The target is a bacterial translation elongation factor-like protein.

Target sequence: MGWLSRFFRGKRGGEPSLGQDLGRVDDYFSKVGVIALRLEKPLAVGDKIRVKGHTTDFTQPVKSIQIDHEAVDRGRRGAAVGIKVKKKCRRGDHLFKVPE

Starting minibinder sequence: SSEEEEEGEFSEEEAKEMVELIKKRAPKMPEKERKKLEKALEELGGNPKKLVNFFMINFLGDFLTVLFEFRRRRS

Co-folded model of the target and the binder:
Amino acid sequence: MGWLSRFFRGKRGGEPSLGQDLGRVDDYFSKVGVIALRLEKPLAVGDKIRVKGHTTDFTQPVKSIQIDHEAVDRGRRGAAVGIKVKKKCRRGDHLFKVPE
Amino acid sequence: SSEEEEEGEFSEEEAKEMVELIKKRAPKMPEKERKKLEKALEELGGNPKKLVNFFMINFLGDFLTVLFEFRRRRS
Repeated sequence: MGWLSRFFRGKRGGEPSLGQDLGRVDDYFSKVGVIALRLEKPLAVGDKIRVKGHTTDFTQPVKSIQIDHEAVDRGRRGAAVGIKVKKKCRRGDHLFKVPE
Repeated sequence: SSEEEEEGEFSEEEAKEMVELIKKRAPKMPEKERKKLEKALEELGGNPKKLVNFFMINFLGDFLTVLFEFRRRRS
């Protein structure tokens, strides 16, 4: 391949394009379509997230954030959250906050 | 298929611990939900994994609270 994507895809340029790292999926519950994780960065309703792992890669908006048994507008760093997802995820998948 | 047991899967011991936490949560639940859970405890009490599954499906918010407490104890 003559394209410069090999050079462009070097470590220097790849990580920032993924977005802000929110942490990794602790659990996925297929029966309810929910991922559970502890946020490493703040997240708000309306943000876009990307879930990326070996078998997973999709982007979706955050429509609600569940903390405890309540839906909230945002989660702080360190908050344990549940987020409904539109596609199957796996434990260990990375969650990124995608720039608008 | 057998992959169903991988997703959200807890060992028998883990499921028993989760059930203990679920029982502690029950008095804090609204009466209608608590009575539904108590029926499930009667019907499924001999199978911790099935009870955890029932709780997750029917009481997602309470399940997440229990899950995060369970995870905190092991960290």

Every structure and every effect on binding described here is computed, not measured.

## Trial 1: G61T, F63Y, T65R

With G61T, F63Y and T65R together in binder helix 4, the modelled interface deteriorates sharply. In the starting design, G61 only grazes target Q66, D68 and H69, F63 rests against target F29, and T65 hydrogen-bonds to target D68. The variant cannot be placed reliably, so its contacts are unknown. Larger side chains at 61 and 65 may crowd the target's D68 loop, but no swap is isolated. The start remains the working design.

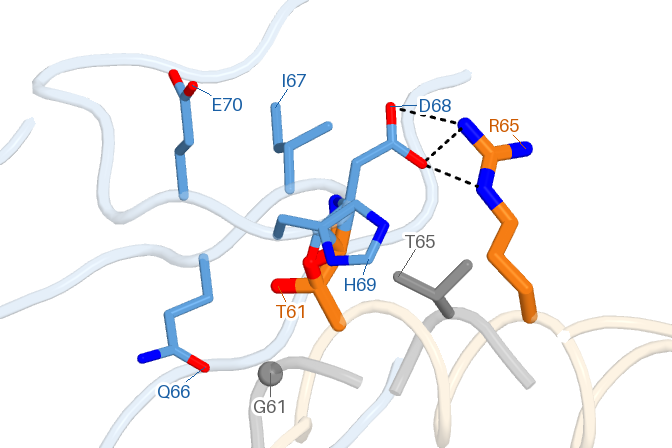
G61T and T65R near target Q66, D68 and H69, with old side chains in gray, new ones in orange and target residues in blue. Throughout, dashed lines are the polar contacts of just the one model drawn; the text follows the consensus of the predictions, so the two can differ.

## Trial 2: M56D

M56D, in helix 3, is predicted to diminish binding greatly. The methionine lies against target F29, K31 and V32, while the aspartate variant has no dependable pose. A short, charged side chain probably cannot cover this largely nonpolar patch, and stripping it of water is costly even with a lysine nearby. M56 stays.

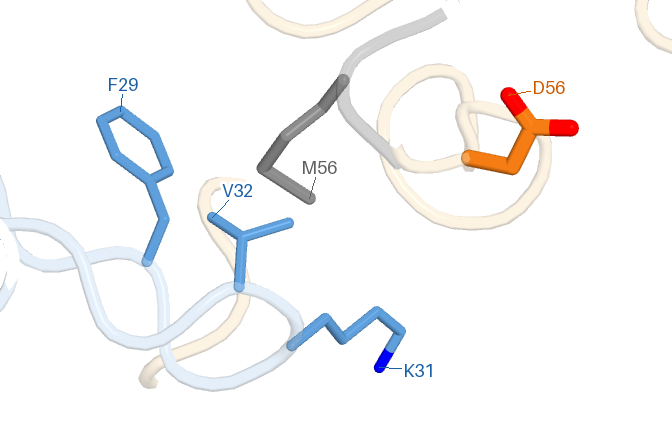
M56D, laid onto the earlier design's pose, beside target F29, K31 and V32.

## Trial 3: D62N, R71H

Pairing D62N with R71H in helix 4 leaves the modelled interface about as it was. Residue 62 skims target H69 in either form. R71 makes a salt bridge with target D27 but sits near the positive target R91, whereas H71 simply hydrogen-bonds to D27. Losing an attraction and a repulsion together may even out. Neither swap is kept.

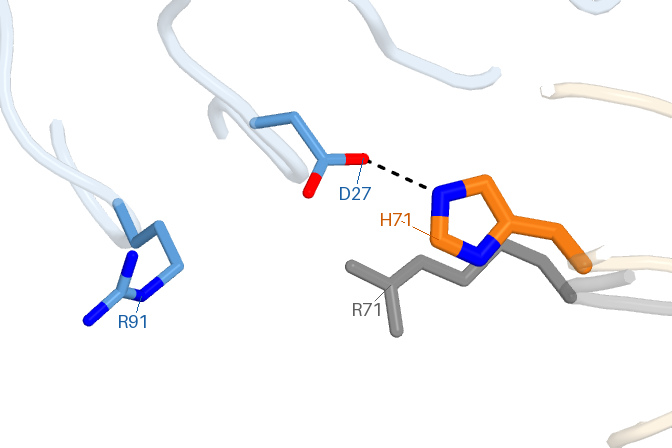
R71H with target D27 and R91.

## Trial 4: L60D

The modelled interface deteriorates severely with L60D, in helix 4. Leucine nestles against target V32 and V34, and with aspartate there the binder finds no convincing placement. Valines offer a carboxylate no polar partner, so the likely cause is a charge introduced into a hydrophobic contact. The working design keeps L60.

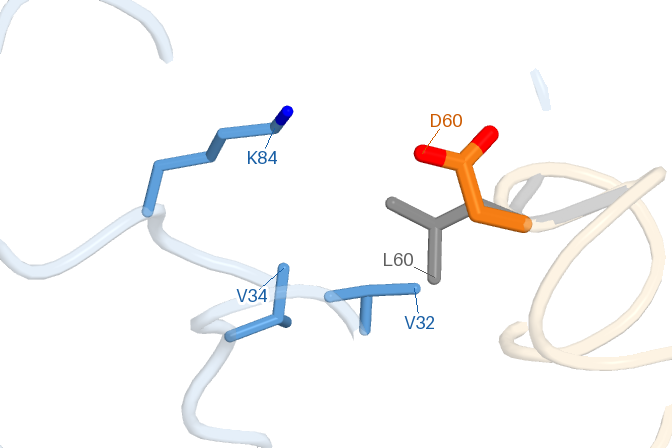
L60D, overlaid on the earlier design's pose, near target V32, V34 and K84.

## Trial 5: R71Y

R71Y, in helix 4, makes no appreciable difference to predicted binding. Tyrosine hydrogen-bonds to target D27, replacing arginine's salt bridge and removing its charge from the vicinity of target R91. As with histidine, a hydrogen bond seems to serve about as well as a positive charge between these oppositely charged residues. R71 is retained.

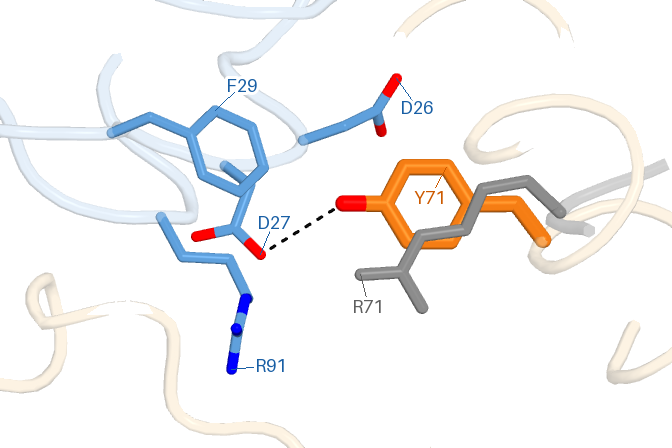
R71Y among target D26, D27, F29 and R91.

## Trial 6: F10I, L60I

Combining F10I in the binder's N-terminal loop with L60I in helix 4 is predicted to diminish binding. F10 normally meets target F29, and L60 covers target V32 and V34; the variant's pose is uncertain. Both positions remain hydrophobic, which suggests that shape matters too. The missing ring at 10, the branching close to the backbone at 60, or both could be responsible. The pair is dropped.

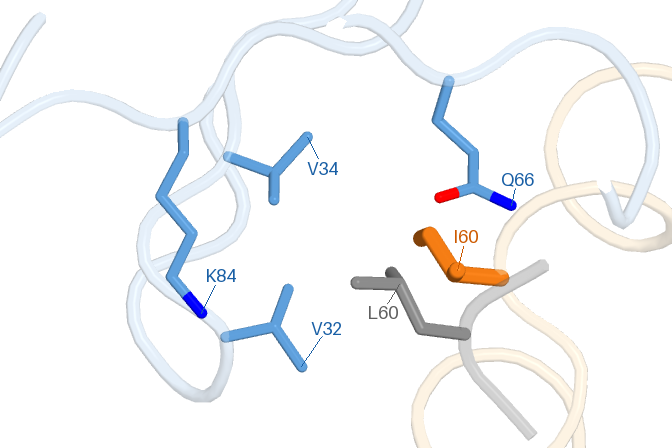
L60I beside target V32, V34, Q66 and K84.

## Trial 7: L60F, F63D, F68I

Helix 4 takes L60F, F63D and F68I, and the modelled interface deteriorates markedly. All three alter nonpolar contacts: L60 with target V32 and V34, F63 with target F29, and F68 with target strand residues A36, A80 and V81. No trustworthy pose emerges. Aspartate facing F29 looks chemically unfavorable, though the reshaped side chains at 60 and 68 may also contribute. None is carried forward.

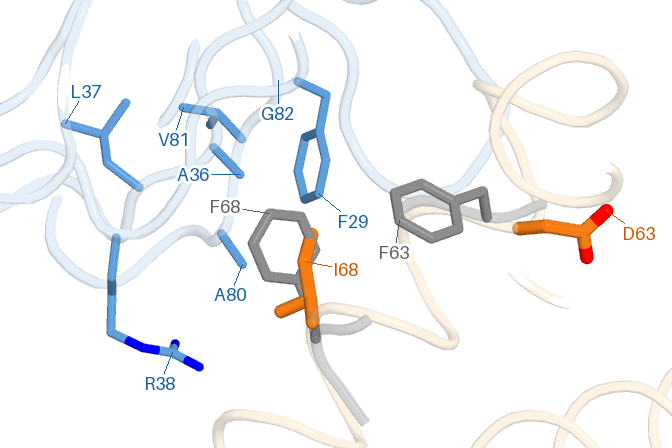
F68I and F63D, laid onto the earlier design's pose, with target F29, A36, A80 and V81.

## Trial 8: N53D, L64S, T65Y

N53D in helix 3, with L64S and T65Y in helix 4, is predicted to diminish binding substantially. Beforehand, N53 leans on target K31, L64 on target Q66, and T65 hydrogen-bonds to target D68. The new complex is too uncertain to read. Serine gives up most of leucine's packing surface and tyrosine may be too bulky at 65, but the effects cannot be separated. The working design is unchanged.

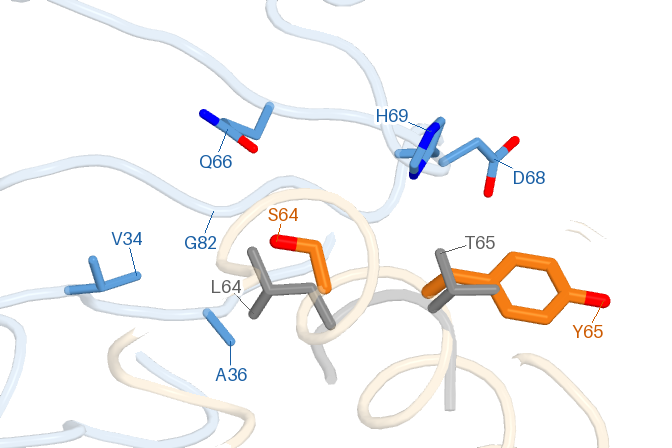
L64S and T65Y near target V34, Q66, D68 and H69.

## Trial 9: I22L, M56A, L64F

When I22L in helix 1 joins M56A in helix 3 and L64F in helix 4, the modelled interface deteriorates greatly. I22 has no lasting target contact, so suspicion falls on the other swaps, although no reliable pose confirms it. Alanine probably cannot span target F29, K31 and V32 as methionine does, and a rigid ring may fit poorly where L64 meets target Q66. All three are discarded.

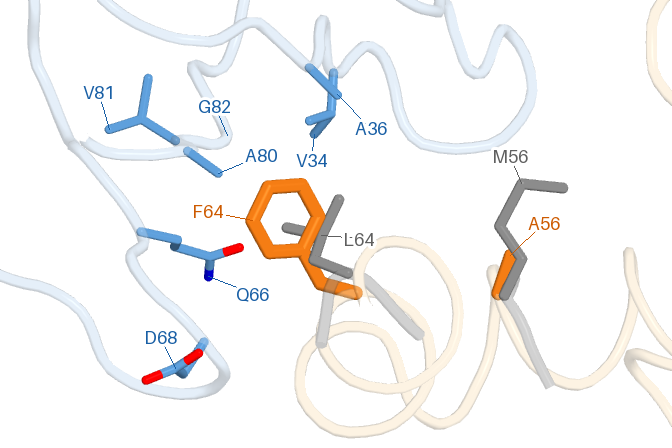
L64F and M56A, with target V34, A36, Q66 and D68 among the residues drawn.

## Trial 10: D62Y

D62Y, in helix 4, is predicted to boost binding. Aspartate hardly reaches target H69, whereas tyrosine packs against that loop residue. The larger aromatic side chain plausibly closes a gap and gives the histidine ring a surface to rest on. This fits trial 3, where asparagine removes the charge without adding reach. Y62 enters the working design.

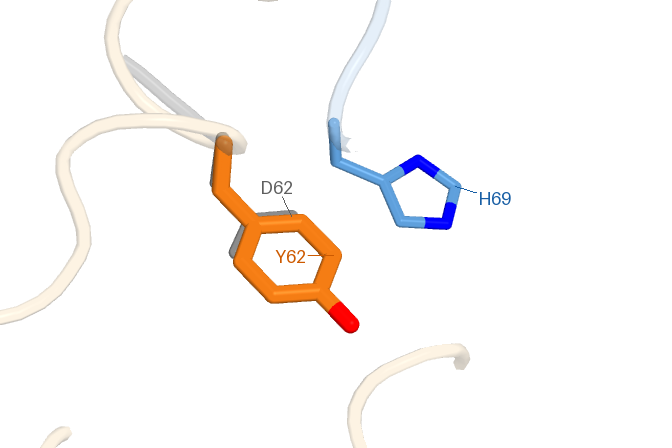
D62Y next to target H69.

## Trial 11: E3K, L60H

With E3K near the binder's N-terminus and L60H in helix 4, the modelled interface deteriorates steeply. E3 makes no consistent target contact, while L60 sits against target V34. The variant's placement is unresolved. Polar histidine on a valine surface is the likelier cause, in line with L60D, though E3K cannot be excluded. Neither swap is adopted.

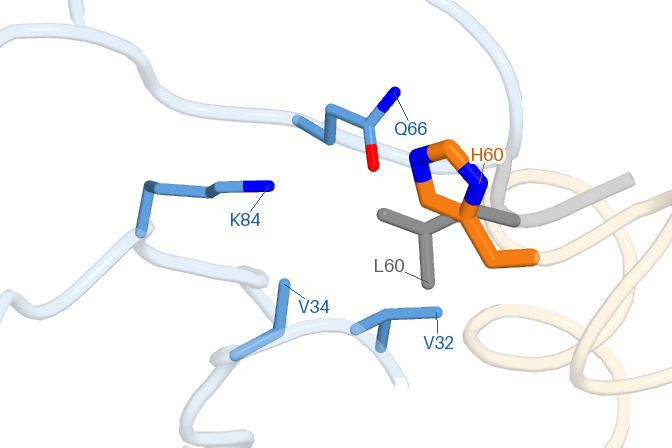
L60H near target V32, V34, Q66 and K84.

## Trial 12: E7D, L67Y

Together, E7D in the N-terminal loop and L67Y in helix 4 are predicted to boost binding greatly. E7 has no stable partner, but D7 lies against target R90 and hydrogen-bonds to the backbone of target R91, despite approaching the negative target D27. Y67 keeps leucine's contact with target F29 and extends across target D27 and A36.

Elsewhere, the backbone of binder G8 gains a hydrogen bond to target D27. Binder R71 gives up its D27 salt bridge and its closeness to R91, resting on target D26 instead. The shorter acid may help seat the loop while tyrosine covers more of the strand surface, but neither can take sole credit. Both are carried forward.

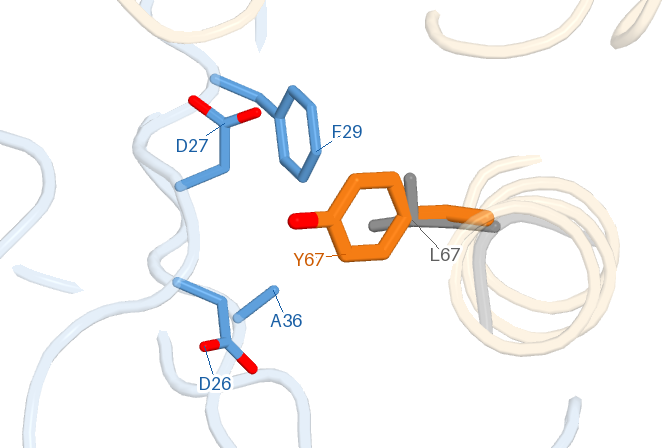
L67Y with target D26, D27, F29 and A36.

## Trial 13: F63Y

The modelled interface deteriorates when helix 4 receives F63Y alone. Either ring contacts target F29, but the surroundings change: binder F10 loses F29, L64 loses target V34, and F68 loses target V81. Binder M56 picks up target K31, and R71 again nears the like charge of target R91. Making room for the hydroxyl may shift the binder enough to loosen its neighboring contacts. F63 stays.

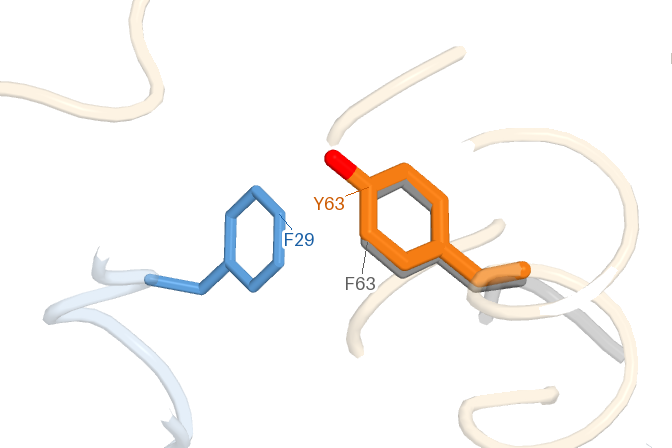
F63Y beside target F29.

## Trial 14: D7Q, M56V, F68R

D7Q in the loop, M56V in helix 3 and F68R in helix 4 are predicted to diminish binding severely. Residue 7 leaves target R90 and R91 for target Y28 and S30, hydrogen-bonding to the serine, and binder G8 loses its bond to target D27. V56 still touches target V32 but no longer reaches F29.

Where F68 covers target A36, L37, A80 and V81, arginine retains only A80 and brings positive charge close to target R38. Binder L64 also loses target V34. Lost packing, repulsion and a displaced loop could each contribute, and the set is rejected.

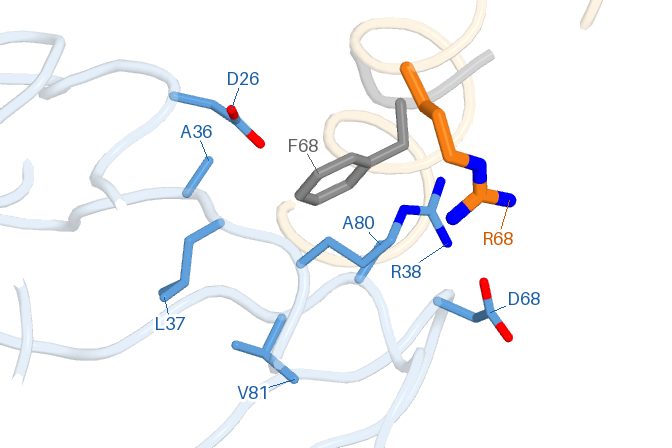
F68R among target A36, L37, R38, A80 and V81.

## Trial 15: E4N, E5L, N53D

With E4N and E5L in the N-terminal loop and N53D in helix 3, the modelled interface improves. Residues 4 and 5 have no persistent target contact before or after. D53 preserves asparagine's packing against target K31 and adds a salt bridge to it, although binder I57 loses K31 and R71 stops packing against target D26.

The salt bridge is the most visible explanation, but removing two negative charges from the loop may also matter. The result suggests that the setback in trial 8 owes more to L64S or T65Y than to N53D. All three swaps join the working design.

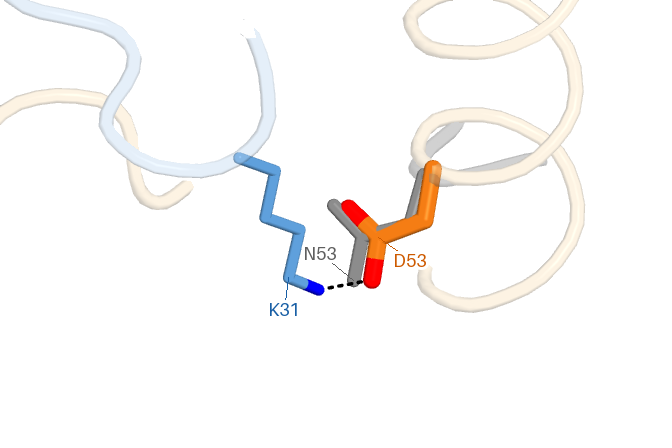
N53D next to target K31.

## Trial 16: D7V, F10I

The loop swaps D7V and F10I are predicted to diminish binding sharply. D7 rests on target R90 and R91 and bonds to the R91 backbone, while F10 meets target F29. Neither replacement holds a steady contact. Valine's side chain cannot hydrogen-bond and isoleucine lacks the broad ring, so both probably loosen the loop's hold. D7 and F10 remain.

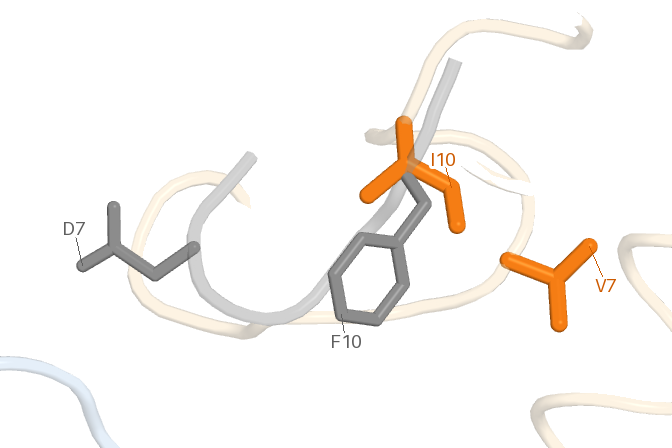
D7V and F10I, with the old binder laid onto the new pose and no target residue near enough to draw.

## Trial 17: Y62T, Y67W

Placing Y62T and Y67W in helix 4 makes the modelled interface deteriorate. Threonine only brushes target D68 and H69, giving up tyrosine's packing on the histidine. Tryptophan still covers target D27, F29 and A36 and also touches D26, but lacks the hydrogen bonds that Y67 makes to D27 and the D26 backbone. Either loss could explain the result, and both tyrosines are kept.

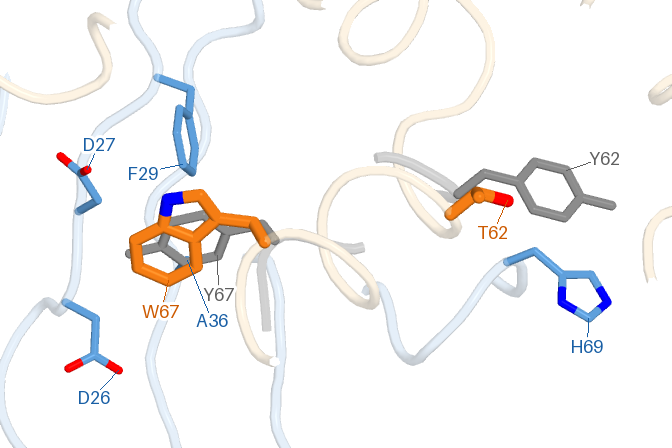
Y67W and Y62T with target D26, D27, F29, A36 and H69.

## The resulting design

The best design overall comes from trial 15 and carries E4N, E5L, E7D, N53D, D62Y and L67Y. Its interface is modelled with confidence, and its predicted binding is far better than that of the start.

Final sequence: SSENLEDGEFSEEEAKEMVELIKKRAPKMPEKERKKLEKALEELGGNPKKLVDFFMINFLGYFLTVYFEFRRRRS

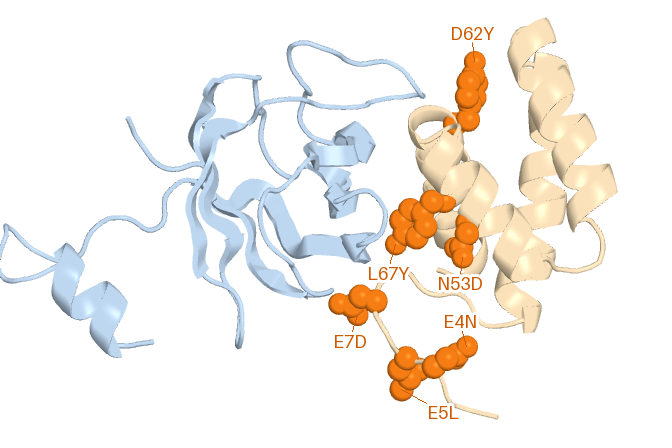
The whole final complex, with the target in pale blue, the binder in pale orange and side chains that differ from the start as orange spheres.

## What this target wants from a binder

The predictions favor a closely fitted hydrophobic center. Binder F10, M56 and F63 gather around target F29, L60 and L64 cover target V32 and V34, and F68 lies across target A36, L37, A80 and V81. The preferred side chains are phenylalanine at 10, 63 and 68, long and flexible methionine at 56, and leucine at 60 and 64, although the evidence for 10, 64 and 68 comes only from combined swaps.

Around that center, they favor an aromatic ring at 62 that reaches target H69, the only gain traced to a single swap. Combined swaps support tyrosine at 67, which both packs and hydrogen-bonds near target D26 and D27, and aspartate at 53 opposite target K31. They also support aspartate at 7 against target R90 and R91, with the binder's G8 backbone bonded to target D27 and Y28. Position 71 appears more forgiving, accepting histidine or tyrosine in the starting design.

The clearest things to avoid are aspartate at 56 or 60 and an added hydroxyl at 63. More tentatively, the predictions disfavor other polar or shortened side chains in the hydrophobic center, positive charge at 68 near target R38, bulky replacements for T65, and swaps that pull the binder's N-terminal loop away from its contacts.